The starting design is a 119-residue nanobody that finds no well-defined resting place on its target, a bacterial TRASH domain-containing protein. Every structure and binding outcome described here is computed, and none comes from measurement.

Target sequence: MITDPVCGKRINRGKAHAVVEHEGVAYSLCCPLCQAEFERNPRTYAKPALGEKARKKPDRHPYRGQ

Starting nanobody: QVKLEESGGGLVQAGRSLRLSCAASEHLENVIMMGWFRQAPGKERESVAVISRRRPRTSYADSVKGRFTISRDNAKKTLYLQMNSLKPEDTAVYYCAAAEDPDVYSSSWGQGTQVTVSS

Folding the sequences together gives this model.
Amino acid sequence: MITDPVCGKRINRGKAHAVVEHEGVAYSLCCPLCQAEFERNPRTYAKPALGEKARKKPDRHPYRGQ
Amino acid sequence: QVKLEESGGGLVQAGRSLRLSCAASEHLENVIMMGWFRQAPGKERESVAVISRRRPRTSYADSVKGRFTISRDNAKKTLYLQMNSLKPEDTAVYYCAAAEDPDVYSSSWGQGTQVTVSS
Repeated sequence: MITDPVCGKRINRGKAHAVVEHEGVAYSLCCPLCQAEFERNPRTYAKPALGEKARKKPDRHPYRGQ
Repeated sequence: QVKLEESGGGLVQAGRSLRLSCAASEHLENVIMMGWFRQAPGKERESVAVISRRRPRTSYADSVKGRFTISRDNAKKTLYLQMNSLKPEDTAVYYCAAAEDPDVYSSSWGQGTQVTVSS
């Protein structure tokens, strides 16, 4: 189960209407309404604990482009 | 499954107001989120206003903030969109949508009501 960051609805994995990525974290949205609201106001709703693939660790990998 | 029916659309001159209504077939206590969407010819559907049980309780597209107000009346099972200071850019089919069932990951949609704003 994962929580829709907008409405708080608990979602079975694989049953989400949409998955939206924000700053390296994937958020599951239960319906088009929640998707639209999240995309309009991601900073309001994007709490990494509610998502998956919290890929925000910069750091020690050999990335390029400075 | 809640059924939704929009009304209140029409042709109006720029600067005027309209109030859209969305009548629901079911009580709204189990509805976690409702909203108005619009689609202009040749454009993608866009969210206009959303009302939810979480913070923020209402949210608006930047293009309508200060002009449009979303509200709902659970006793009347109706969602409203008050549209003031209408502009030609607001011309679209307006759809009501609702998400009601915690165990069903979908939303219900109305058939849409046309709003046309002439300059």

Residues are numbered sequentially along each chain, without an antibody numbering scheme. Each mutant is made from, and compared with, the best design so far, called the template.

The G35Y mutant, in CDR1, is predicted to lose affinity for the target. It puts an aromatic ring where there was no side chain, which may crowd the binder's own fold. Neither version docks reliably, so no contact explains the result.

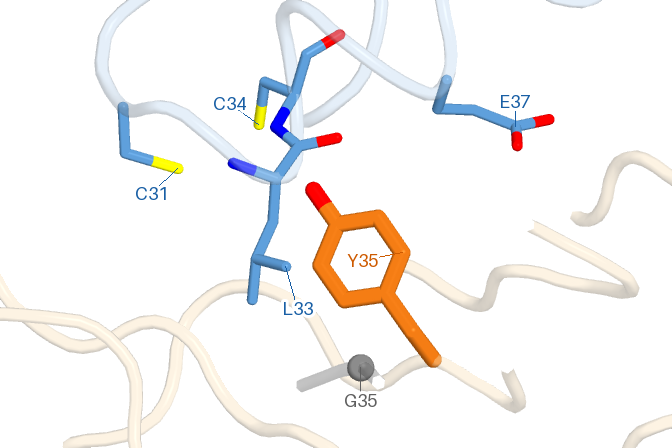
G35Y near target C31, L33, C34 and E37, with the old side chain gray, the new one orange and target residues blue. The close-ups each come from a single predicted structure, whose polar contacts are dashed; the text follows the consensus of the predictions, so the two can differ.

The computed effect of R54V/A99V is unfavorable for binding. The pair removes a positive charge from CDR2 and adds a branched side chain to CDR3. The pose remains uncertain, and the effects of the two substitutions cannot be separated.

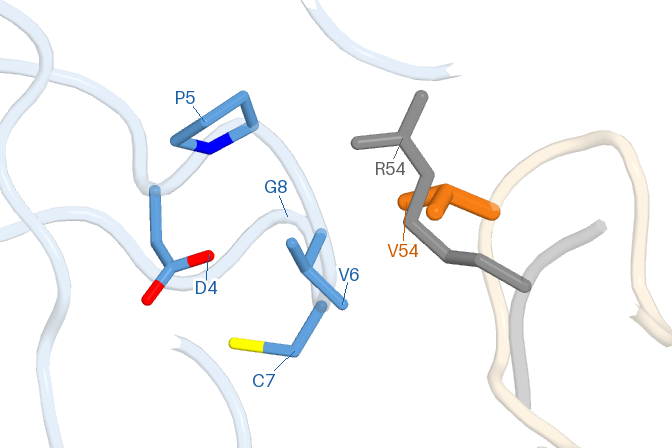
R54V with target residues D4 through G8.

A97R, at the base of CDR3, is expected to leave the binder less able to bind. A long, charged side chain may be hard to accommodate in place of a methyl group, though there is no settled complex to confirm this.

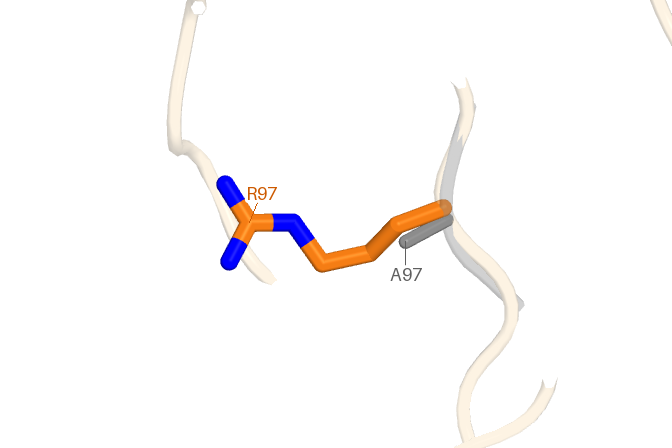
A97R, with the old binder laid onto the new pose and no target residue close enough to draw.

If the binder takes on P56G, its engagement with the target will likely be preserved. Glycine allows CDR2 more flexibility than proline does, but makes no lasting target contact. The substitution is not carried forward.

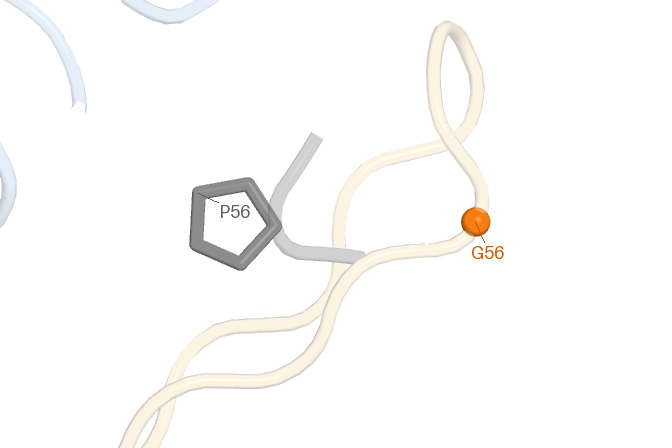
P56G, with the old binder laid onto the new pose and no target residue within drawing range.

Against the target, M34I/R54L is predicted to perform worse than the template. CDR1 gains a branched residue and CDR2 exchanges a charge for a hydrophobic group, with the docking still unresolved. Both mutants lacking binder R54 fare worse, but each carries a second substitution that could be responsible.

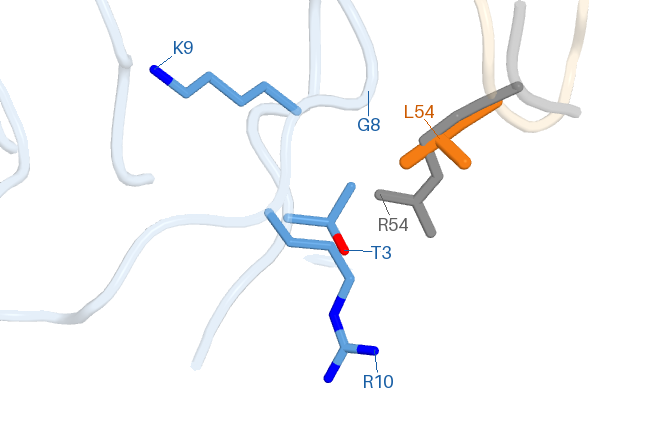
R54L near target T3, G8, K9 and R10, with the old binder laid onto the new pose.

The G35I mutant is expected to lose affinity. Again there is no dependable pose to interpret. Since aliphatic and aromatic replacements both do worse than glycine, this CDR1 position may have little room for bulk.

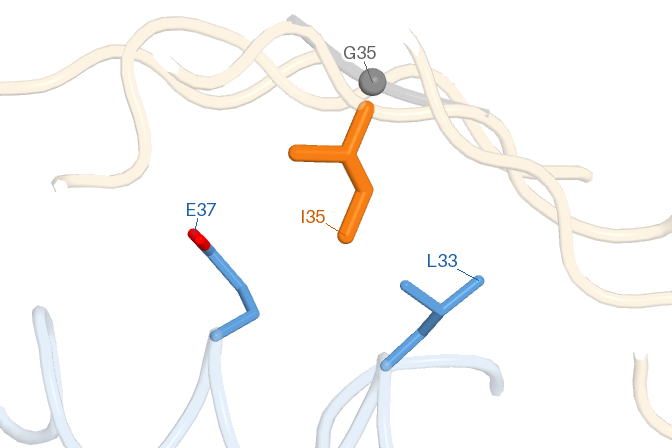
G35I near target L33 and E37, with the old binder laid onto the new pose.

The modelled effect of A99K, in CDR3, is favorable for binding, and this mutant becomes the template. The nanobody now adopts a defined pose, with K99 lying against target C7, K9, C30 and C31. Lysine's long, flexible hydrocarbon stem plausibly reaches a cysteine-rich patch that alanine cannot. The valine tried earlier would also lack that reach, although it was never tested alone.

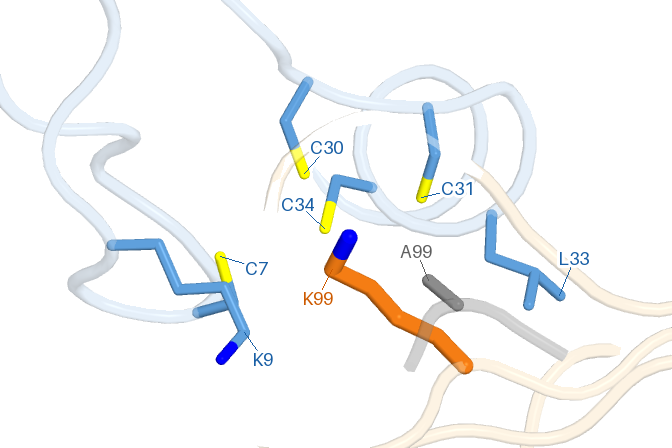
A99K among target C7, K9, C30, C31, L33 and C34.

D101G, also in CDR3, is predicted to leave the binder less able to bind. In the template, D101 holds target K9 through a salt bridge and a backbone hydrogen bond, and glycine keeps neither. Binder P102 picks up a backbone bond to that lysine, but binder Y105 loses its packing against target I11 and its bond to the N12 backbone. The aspartate thus appears both to pair a charge and to position the loop.

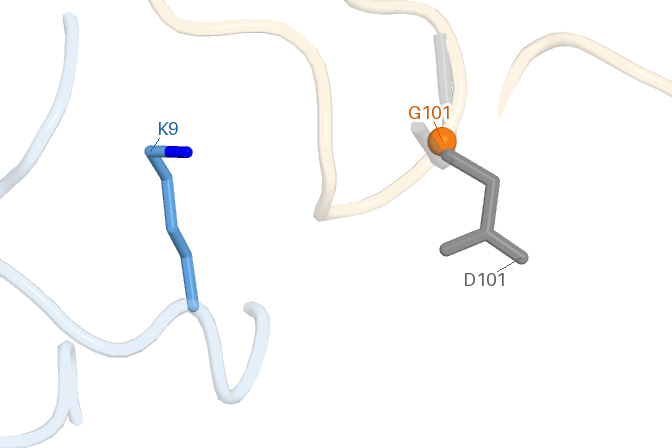
D101G beside target K9.

If the binder takes on M34L, its engagement will likely be impaired. Either side chain at this CDR1 position only grazes target L33. Elsewhere, binder F37 shifts from target P32 to A36, binder V50 leaves target L33, and binder S59 gains a hydrogen bond to target R40. The cost may be indirect, arising from how the nanobody sits.

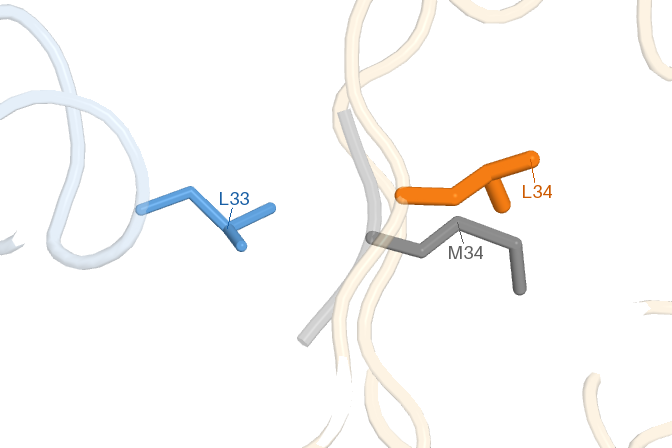
M34L beside target L33.

Against the target, R57P is computed to perform on par with the template, and it is not retained. The CDR2 arginine only brushes target E37, T44 and Y45, and proline makes no persistent contact. Changes elsewhere may cancel out: among them, binder S59 and W109 gain hydrogen bonds to target R40 and the R64 backbone, respectively, while binder D101 loses its backbone bond to target K9.

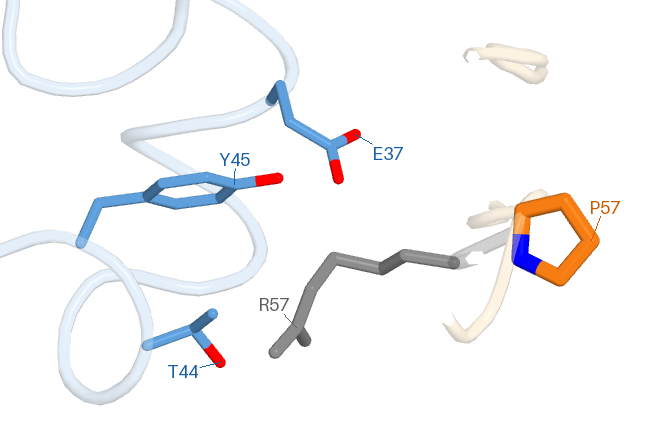
R57P with target E37, T44 and Y45.

The S59R/Y105Q mutant is predicted to lose a great deal of affinity. In the template, S59 of CDR2 hydrogen-bonds to target E37 and rests against R40. Y105 of CDR3 lies on target I11 and K15 and bonds to the N12 backbone. With both replaced, the defined pose disappears. Arginine may be repelled by target R40, and glutamine lacks tyrosine's broad ring, but either change could dominate.

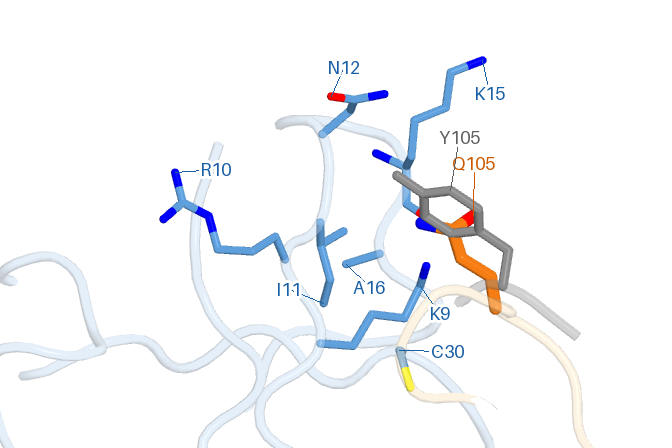
Y105Q with target K9, R10, I11, N12, K15, A16 and C30.

The predicted effect of I32Y, in CDR1, is unfavorable for binding. Isoleucine makes only glancing contact with target C7 and K9, yet the tyrosine mutant no longer docks reliably. Light contact evidently need not mean that there is room for a larger residue.

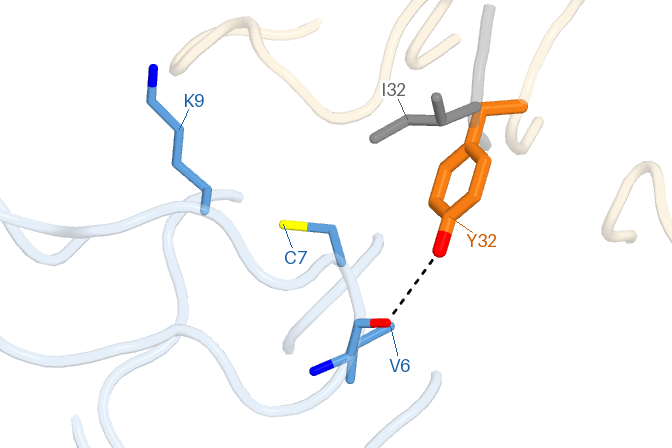
I32Y near target V6, C7 and K9.

M33K/D103L is expected to leave the binder less able to bind. M33 of CDR1 nestles against target V6, L33, C34 and E37, whereas D103 of CDR3 only skims target K9. The mutant has no settled pose. Placing a charge on a largely nonpolar patch is a plausible cause, though the loss of aspartate may also matter.

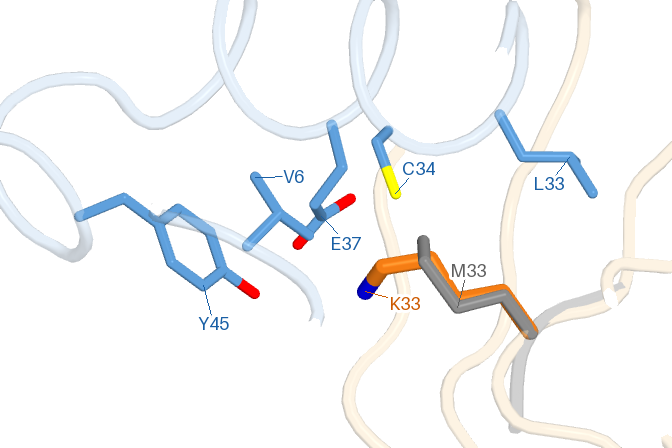
M33K near target V6, L33, C34, E37 and Y45, with the mutant laid onto the earlier design's pose.

If the binder takes on S52R, its engagement will likely be enhanced, and this CDR2 substitution joins A99K in the template. Serine has no consistent target contact. Arginine extends along target E37 and Y45 and hydrogen-bonds to Y45 and the V6 backbone, so its length and donor groups probably explain the gain. Binder P56 also meets target Y45, binder S59 bonds to target R40, and binder V104 reaches target C30. In exchange, binder M33 and V50 give up contact with target E37 and L33, respectively.

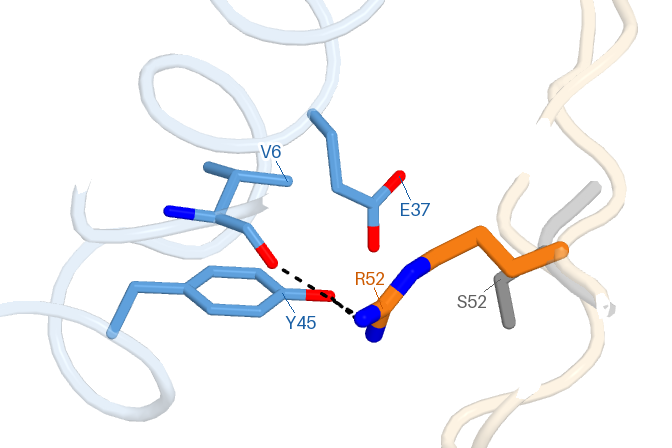
S52R with target V6, E37 and Y45.

Against the target, I32D is predicted to perform far worse than the template. Both residues lightly touch target C7, so the local contact does not explain the size of the loss. Farther away, binder R52 stops packing against target Y45 and binder D101 loses its salt bridge to target K9, although binder P102 and Y105 gain contacts with that lysine. Together with I32Y, this suggests that isoleucine's shape and nonpolar character help support the neighboring loops.

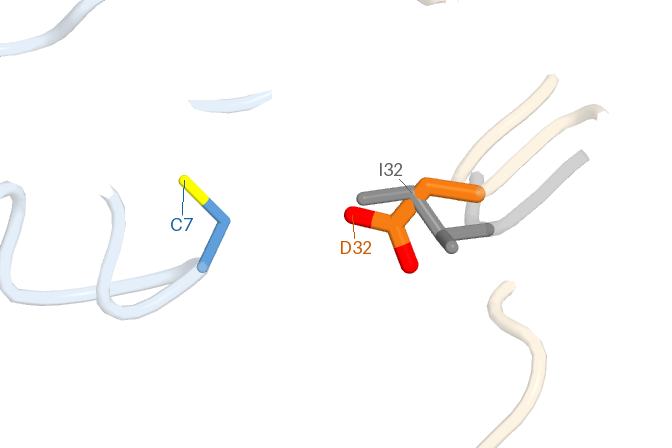
I32D beside target C7.

The P102D/S107V mutant, altered twice in CDR3, is predicted to gain affinity, and both substitutions are kept. Serine at 107 only grazes target C31, P32 and L33, whereas valine fits against them, as suits a nonpolar surface. Position 102 has no stable target contact before or after, and binder V104 loses its packing against target K9 and C30. Valine offers the more visible explanation, but no mutant separates its contribution from that of D102.

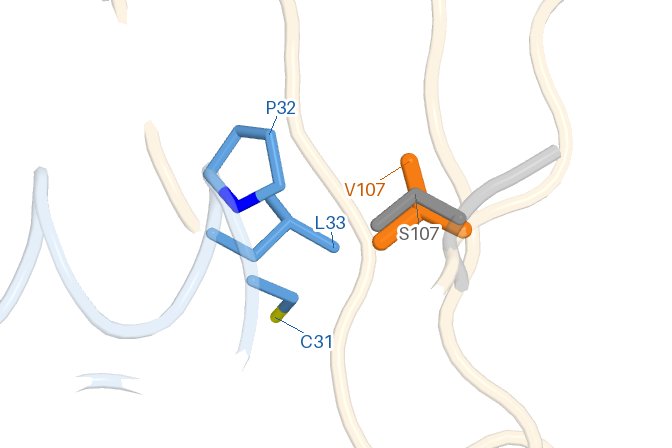
S107V with target C31, P32 and L33.

The best design overall is S52R/A99K/P102D/S107V. It is predicted to bind far better than the starting nanobody, and its interface is modelled with confidence.

Final nanobody: QVKLEESGGGLVQAGRSLRLSCAASEHLENVIMMGWFRQAPGKERESVAVIRRRRPRTSYADSVKGRFTISRDNAKKTLYLQMNSLKPEDTAVYYCAAKEDDDVYSVSWGQGTQVTVSS

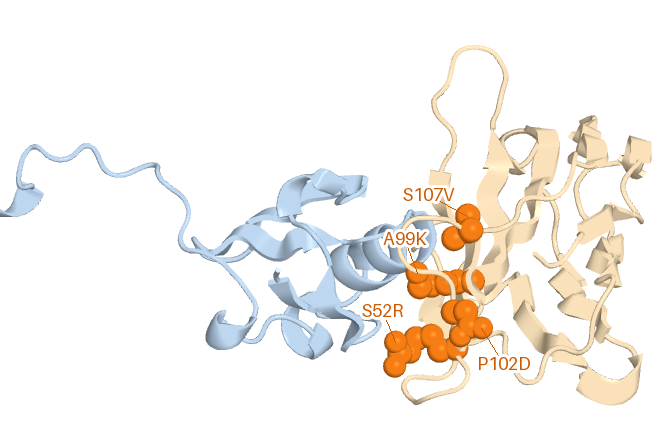
The whole final complex, with the target pale blue, the binder pale orange and side chains that differ from the start shown as orange spheres.

The predictions favor a binder that covers the target's cysteines and the adjoining P32 and L33 with nonpolar surface. Binder M33, the long stem of K99 and the compact V107 supply much of it, helped by a small A97 and by framework residues F37 and W109.

Around this center, the favored contacts are more polar. On one side, a long hydrogen-bond donor at binder position 52 reaches target Y45 and the V6 backbone, while binder P56 rests on target T44 and Y45. A small hydroxyl side chain at binder position 59 bonds to target E37 and R40, and that arginine is also held by binder S47 and the Y60 backbone. On the other side, an acidic residue at binder position 101 pairs with target K9, and a tyrosine at binder position 105 engages target I11, N12 and K15.

The predictions also favor keeping binder I32, M34 and G35, despite their having little direct part in the interface. They argue against bulk at 35, a tyrosine or an acid at 32, and removal of the aspartate at 101. More tentatively, since the evidence comes from paired substitutions or an uncertain pose, they discourage positive charges at 33, 59 and 97 and loss of the ring at 105.